# Designing a minibinder for a bacterial FMN-binding protein

A lysine on a loop, with a long and positively charged side chain, is the most distinctive residue of this site on a bacterial pyridoxamine 5'-phosphate oxidase-related, FMN-binding protein. The site also includes an arginine on a strand and a largely nonpolar helical patch. All structures and binding effects described here, however plausible, were computed and not measured.

Target sequence: MNEVFSILQQNPVVGFATVDEHGNPQARAFQVMLIEDGKIYFCTGSGKCVYQQIQTHPYVAFTVTSPQYVSVRVEGTTQFVDDLALKERILEKNPTVKAIYQSADNPVFKIFYLEHGKAEIFDLSTLPPKRQNFTF

Starting binder, 81 residues: SRKLKKARKRLEKYLGDEVTSIIEEIVKNMEEKGKSLSEDRLESWVEEVVQVFSFADEDDDDDLDFAFLKVGQLLERYLSQ

The two are predicted to dock like this:
Amino acid sequence: MNEVFSILQQNPVVGFATVDEHGNPQARAFQVMLIEDGKIYFCTGSGKCVYQQIQTHPYVAFTVTSPQYVSVRVEGTTQFVDDLALKERILEKNPTVKAIYQSADNPVFKIFYLEHGKAEIFDLSTLPPKRQNFTF
Amino acid sequence: SRKLKKARKRLEKYLGDEVTSIIEEIVKNMEEKGKSLSEDRLESWVEEVVQVFSFADEDDDDDLDFAFLKVGQLLERYLSQ
Repeated sequence: MNEVFSILQQNPVVGFATVDEHGNPQARAFQVMLIEDGKIYFCTGSGKCVYQQIQTHPYVAFTVTSPQYVSVRVEGTTQFVDDLALKERILEKNPTVKAIYQSADNPVFKIFYLEHGKAEIFDLSTLPPKRQNFTF
Repeated sequence: SRKLKKARKRLEKYLGDEVTSIIEEIVKNMEEKGKSLSEDRLESWVEEVVQVFSFADEDDDDDLDFAFLKVGQLLERYLSQ
């Protein structure tokens, strides 16, 4: 998993996929907020469509491809976290997010990570190609 | 500051009060880290920010989130110089 974390730290804006209330796929750009204790954290607001999609269909996926054609794909079940100290660290590291939500105890501000899932690295940056699979 | 007040008026003209207030807070939070924009760089950054949001769908949360990510990225670029 450390190689997955390294790639995501260098390429933190990912394509993040959800399922809407009709069973249709939805996707958008999300930024990795923090990688800590083997967990990849994202944030959202409780009033957003994506939050409702996650609440209804908590199994999600995301992908990013580096400029060197290293691909990371991750899927799993969202787990929301109500840890004020962790939310404070995320805001301190991400000034844009802090500007939107103001404080870690804002009830609209939600953070989550993925659990019970899979990750894959497909590395085409060198030959022969490399592939790695992880479960978590 | 006088530079931020002038920039705020220009942003507000094109983007509205709510978006402008968030952008102003991004600038303040980044300036607290020990750097400030020159007037010329701030003006260029304002022009880029207005352009970014002129293409975003204001009724699409995902578009607006992406636009704010770009605002932060542009500001970091200007502050690192």

The binder's helix 2 lay along the target's helical patch, from Glu92 to Ile100. Its helix 4 reached the target's Lys48, the strand from Arg28 to Gln31, and Ile100. Every substitution below was made in the binder and judged against the current lead, initially the starting design.

## Ile100 and the Lys48 loop

The first step combined Ile22→Trp and Phe68→Gln. Both original residues rested on the target's Ile100, and Ile22 also met Ala99. Predicted affinity was about the same, so the lead stayed. Trp22 kept those contacts and added packing and a backbone hydrogen bond at the target's Thr96, while Gln68 only grazed the surface. A gain at one position may have offset a loss at the other.

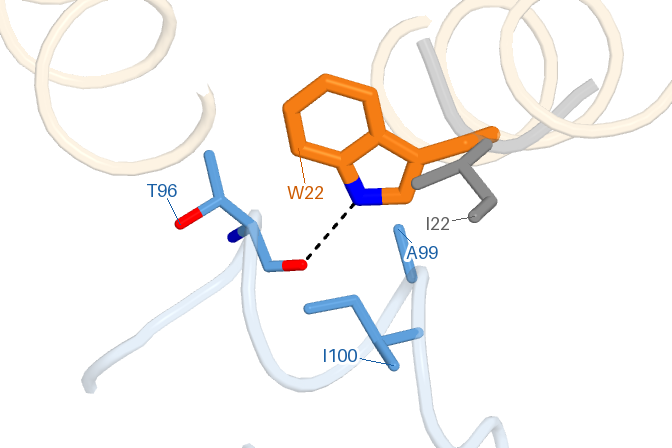
Ile22→Trp beside Thr96, Ala99 and Ile100, with the old side chain gray, the new one orange and target residues blue. In every panel, a dashed line is a polar contact in that particular model; a bond that most other predictions lack is treated as absent in the text.

Asp65→Ser and Phe68→His replaced a salt bridge partner of the target's Lys48 and the ring against Ile100. The modelled interaction became much weaker, and the binder could not be placed reliably. Serine has no charge to offer lysine and histidine is more polar than phenylalanine, so either could have contributed.

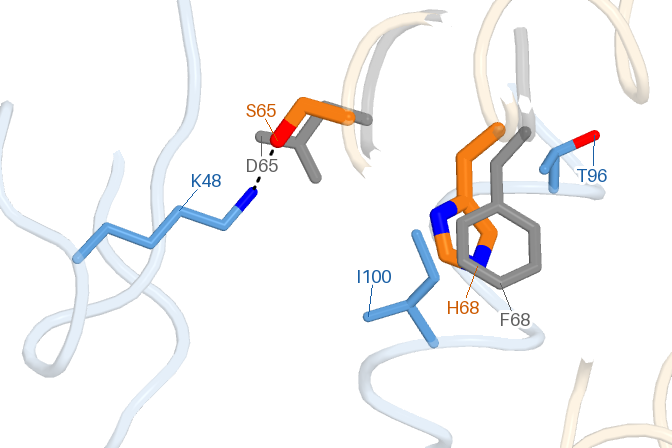
Phe68→His and Asp65→Ser with the target's Lys48, Thr96 and Ile100.

Next came Glu25→Tyr, Asn29→Lys and Asp65→Phe. Glu25 had leaned on the target's Ala99, Asn29 had skimmed Pro95, Lys98 and Ala99, and Asp65 had paired with Lys48. The predicted effect was strongly negative, with no dependable pose. Removing the acid at 65 was again a possible cause, as was bringing a lysine near the target's Lys98.

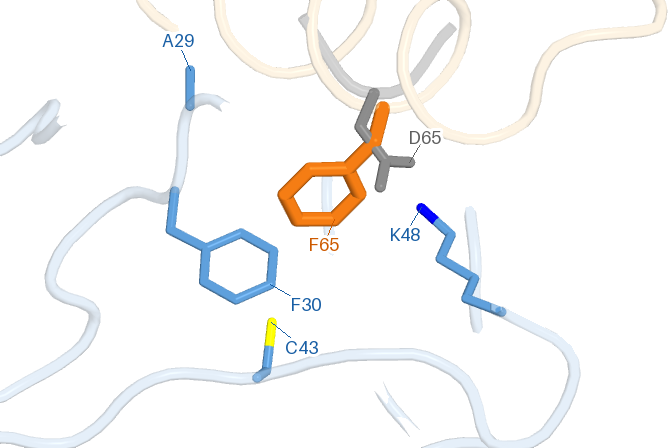
Asp65→Phe with the target's Ala29, Phe30, Cys43 and Lys48.

## Along the strand and across the site

Phe68→Thr and Leu69→Gln altered neighbors that sat against the target's Ile100 and Gln31, respectively. Predicted affinity was lower and the binding position became uncertain. Two hydrophobic side chains had turned polar, probably leaving helix 4 less nonpolar surface to bury.

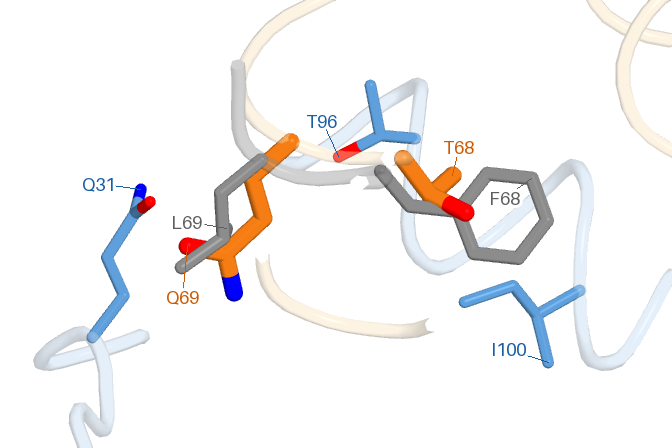
Phe68→Thr and Leu69→Gln with the target's Gln31, Thr96 and Ile100.

Lys33 hydrogen-bonded to the backbone of the target's Glu92, and Asp62 formed a salt bridge with Arg28. With Lys33→Asn and Asp62→Arg, the modelled interface deteriorated. No trustworthy pose emerged, but arginine facing arginine would be expected to repel.

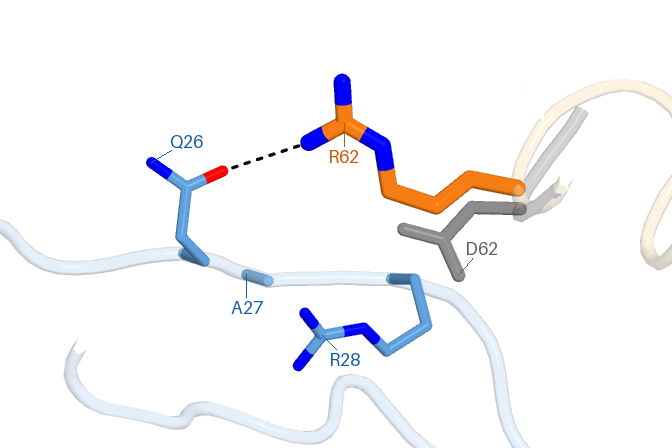
Asp62→Arg with the target's Gln26, Ala27 and Arg28.

Glu25→Ile and Asp61→Gln changed residues lying against the target's Ala99 and Lys48. The modelled interaction got weaker, leaving the binder's placement in doubt. Glutamine removed a negative charge beside the lysine, which may have mattered, though its effect was not isolated.

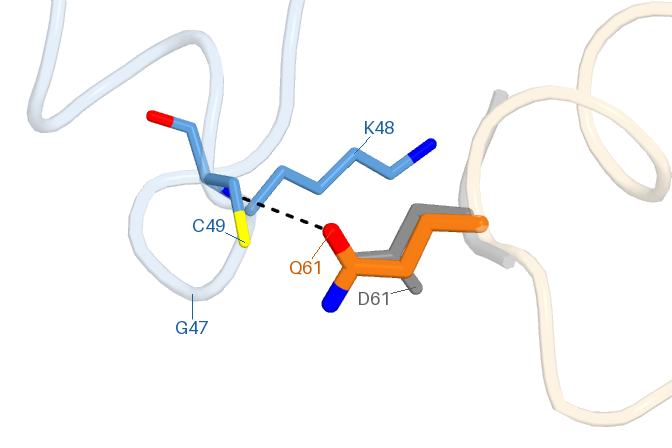
Asp61→Gln with the target's Gly47, Lys48 and Cys49.

The following step joined Met30→Phe, Asp61→Gln and Leu69→Lys, at positions touching the target's Pro95, Lys48 and Gln31. Predicted affinity was far lower, again without a credible pose. Losing an acid and adding a lysine plausibly made helix 4 a poorer match for a positively charged surface. The starting design remained the lead.

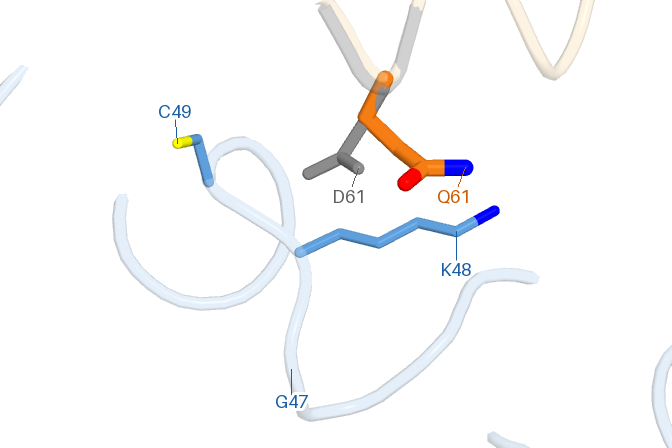
Asp61→Gln, laid onto the earlier design's pose, with the target's Gly47, Lys48 and Cys49.

## The Pro95 patch and the loop backbone

Asn29→Ile was paired with Glu39→Asp. Asn29 had only brushed the target's helical patch, and Glu39, in helix 3, had no lasting contact. The predicted effect was positive, and both substitutions entered the current lead. Ile29 settled against the target's Pro95, Lys98 and Ala99, and the binder's Phe68 additionally reached Thr96. Isoleucine suits a proline ring, an alanine methyl and a lysine's hydrocarbon stem, making it the likelier contributor, although Asp39 could have acted indirectly.

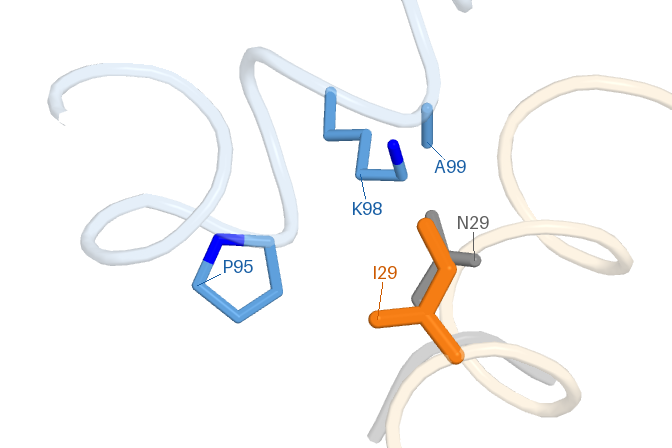
Asn29→Ile with the target's Pro95, Lys98 and Ala99.

Ala56→Val changed a loop residue with no persistent target contact, while Asp61→Glu lengthened the acid beside the target's Lys48. The modelled interface improved, and both were carried forward. Glu61 kept Lys48, reached Cys49 and hydrogen-bonded to its backbone. Elsewhere, the binder's Leu69 gained the target's Val13, while Asp62 lost its salt bridge. The extra methylene probably let the carboxylate reach the loop backbone without sacrificing charge, though Val56 may also have helped.

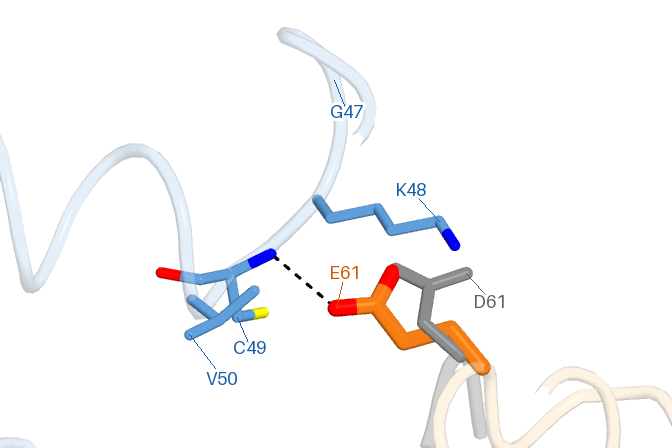
Asp61→Glu with the target's Gly47, Lys48, Cys49 and Val50.

## The binder's periphery

Lys28→Arg and Ser44→Ala involved residues that made no regular contact with the target. Predicted affinity was essentially unchanged, and neither was kept. The new side chains also stayed clear, consistent with the neutral result, although the binder's Ile26 slipped off the target's Ala99.

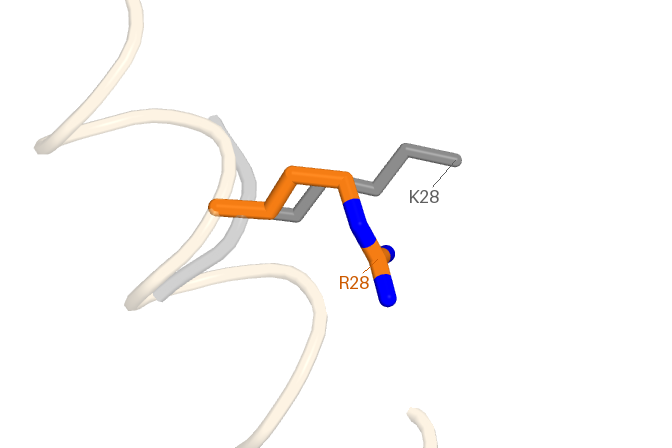
Lys28→Arg, with no target residue close enough to draw.

Lys28→Arg was then combined with Asp60→Asn, in a loop position that also lacked a stable contact. The predicted effect was negative. Neither new residue engaged the target, so contacts did not explain the result. Since Arg28 had been tolerated in the previous binder variant, the lost charge just before helix 4 was a tentative suspect.

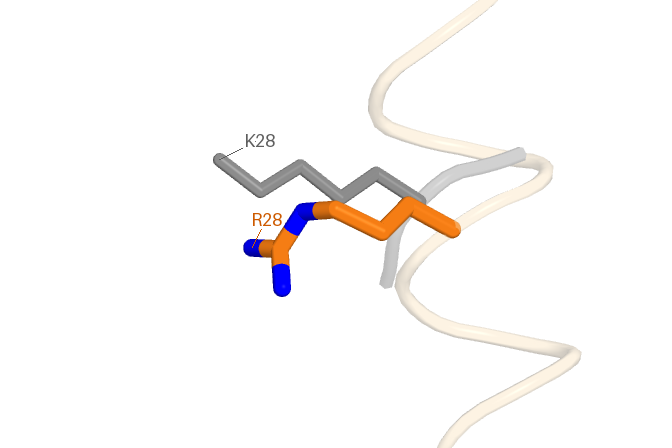
Lys28→Arg, again with no target residue near enough to show.

## Arg28 and its surroundings

Ile22→Phe and Asp62→Tyr put aromatic rings in place of residues touching the target's Ala99 and Ile100, and its Arg28, respectively. The modelled interface deteriorated sharply. Phe22 added Thr96 and Tyr62 still met Arg28, but the binder's Met30 left Pro95, and Lys33 lost its hydrogen bond and salt bridge to Glu92. Because tryptophan at 22 had been tolerated, losing the acid at 62 seemed the likelier cause, though a shift of helix 2 was also possible.

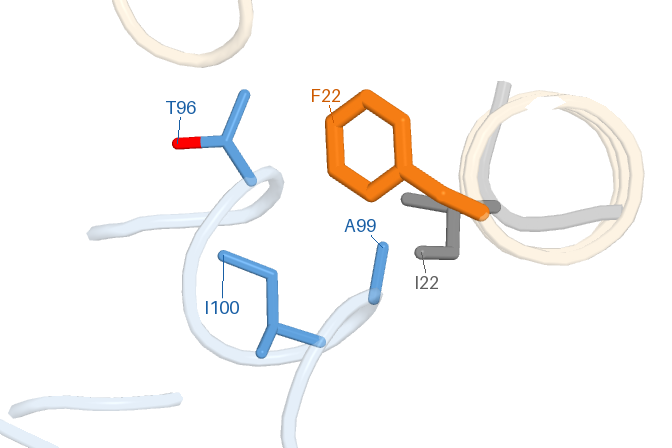
Ile22→Phe with the target's Thr96, Ala99 and Ile100.

Glu61→Asn and Asp62→Pro replaced the acids engaging the target's Lys48–Cys49 loop and Arg28. Predicted affinity was much lower, and no reliable pose was found. Both negative charges were gone, and proline may also have distorted helix 4.

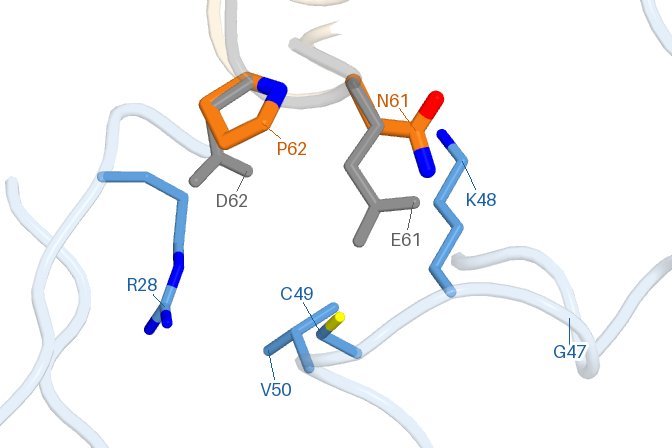
Glu61→Asn and Asp62→Pro, laid onto the earlier design's pose, with the target's Arg28, Lys48, Cys49 and Val50.

## From Val13 to the helical patch

Another step combined Gly16→Ser, Glu25→Val and Leu69→Ile. Gly16 had no sustained target contact, Glu25 touched Ala99, and Leu69 lay against Val13 and Gln31. The modelled interaction got stronger, and all three joined the current lead. Ile69 added the target's Phe30, Val25 stayed on Ala99, and Ser16 remained out of contact. The binder's Asp62 regained its salt bridge, while Ile29 lost Pro95. Branched hydrophobic side chains plausibly fitted these surfaces better, but no single substitution could be credited.

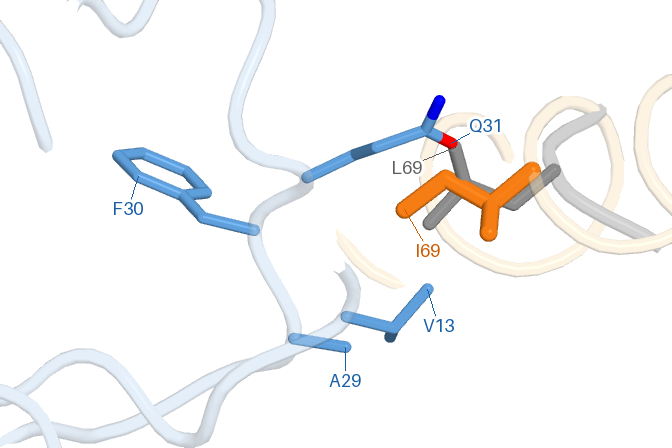
Leu69→Ile with the target's Val13, Ala29, Phe30 and Gln31.

Glu61 now hydrogen-bonded to the backbones of the target's Cys49 and Val50, and Phe68 rested on Ile100. For Glu61→Arg with Phe68→Leu, the predicted effect was strongly negative. Leu68 kept Ile100, but Arg61 touched only Lys48. The binder's Asp62 gained a salt bridge to Lys48, while Lys33 lost its own to Glu92 and Ile69 left Val13. Arginine cannot accept hydrogen bonds as a carboxylate does and would repel lysine, making it the probable main cause.

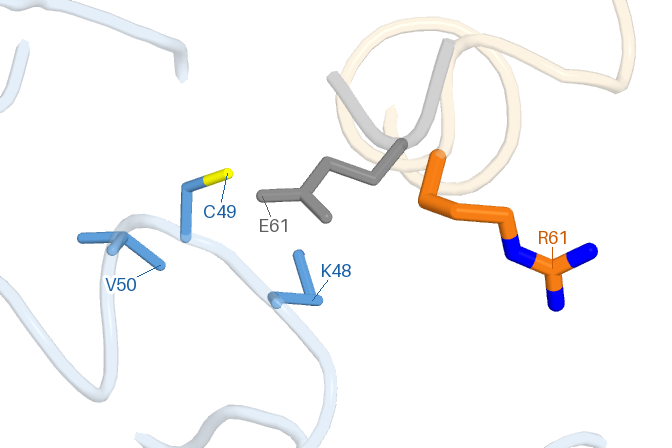
Glu61→Arg with the target's Lys48, Cys49 and Val50.

Ile26→Leu, Lys33→Gly and Gly34→Lys came together. Ile26 had contacted the target's Thr96 and Ala99, Lys33 had bonded to Glu92, and Gly34 had been free. The modelled interface was about as good as before, and the lead was retained. Leu26 moved to Pro95, neither Gly33 nor Lys34 held the target, and Glu61 no longer packed against Cys49. The link to Glu92 therefore appeared dispensable, at least in this combination.

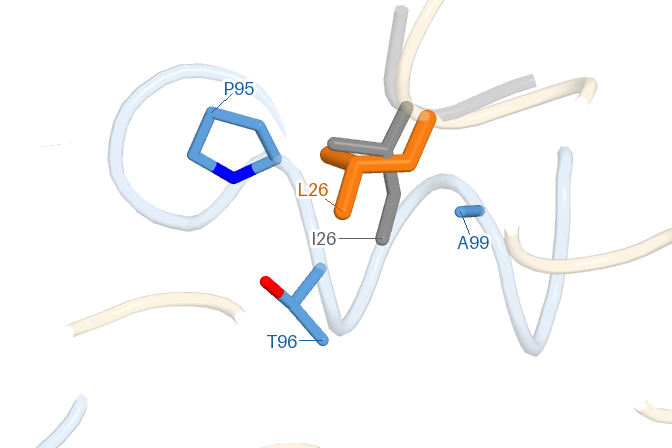
Ile26→Leu with the target's Pro95, Thr96 and Ala99.

## What the target wants

The best design carried Gly16→Ser, Glu25→Val, Asn29→Ile, Glu39→Asp, Ala56→Val, Asp61→Glu and Leu69→Ile. Its predicted affinity was far higher than the starting design's, and its interface was modelled with confidence.

Final binder: SRKLKKARKRLEKYLSDEVTSIIEVIVKIMEEKGKSLSDDRLESWVEEVVQVFSFVDEDDEDDLDFAFIKVGQLLERYLSQ

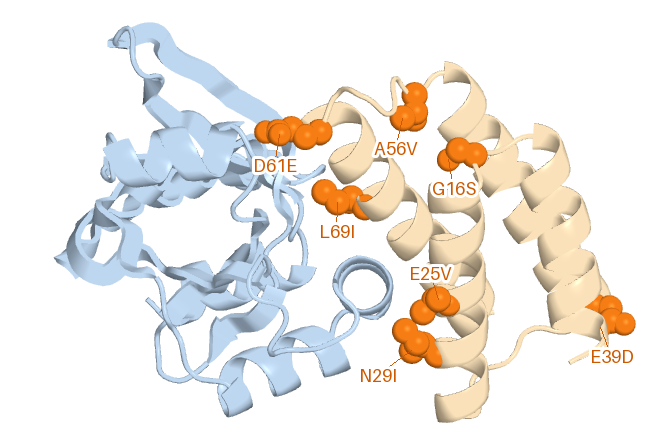
The whole final complex, with the target pale blue, the binder pale orange and side chains that differ from the start as orange spheres.

The predictions favor acids at binder positions 61, 62 and 65, facing the target's Lys48 and Arg28, with glutamate at 61 to reach the Cys49–Val50 backbone. They favor hydrophobic residues beside these: Phe66 on the target's Ala29, Phe68 on Ile100, and Ile69 on Val13, Phe30 and Gln31. On helix 2, they favor aliphatic side chains at 22, 25, 26 and 29, covering the target's Thr96 to Ile100 patch, while Lys33 seems less critical.

They argue against neutralizing or reversing the helix 4 acids, and against polar or charged residues at 69. Because substitutions always came in groups, these patterns are better supported than any claim about a single residue.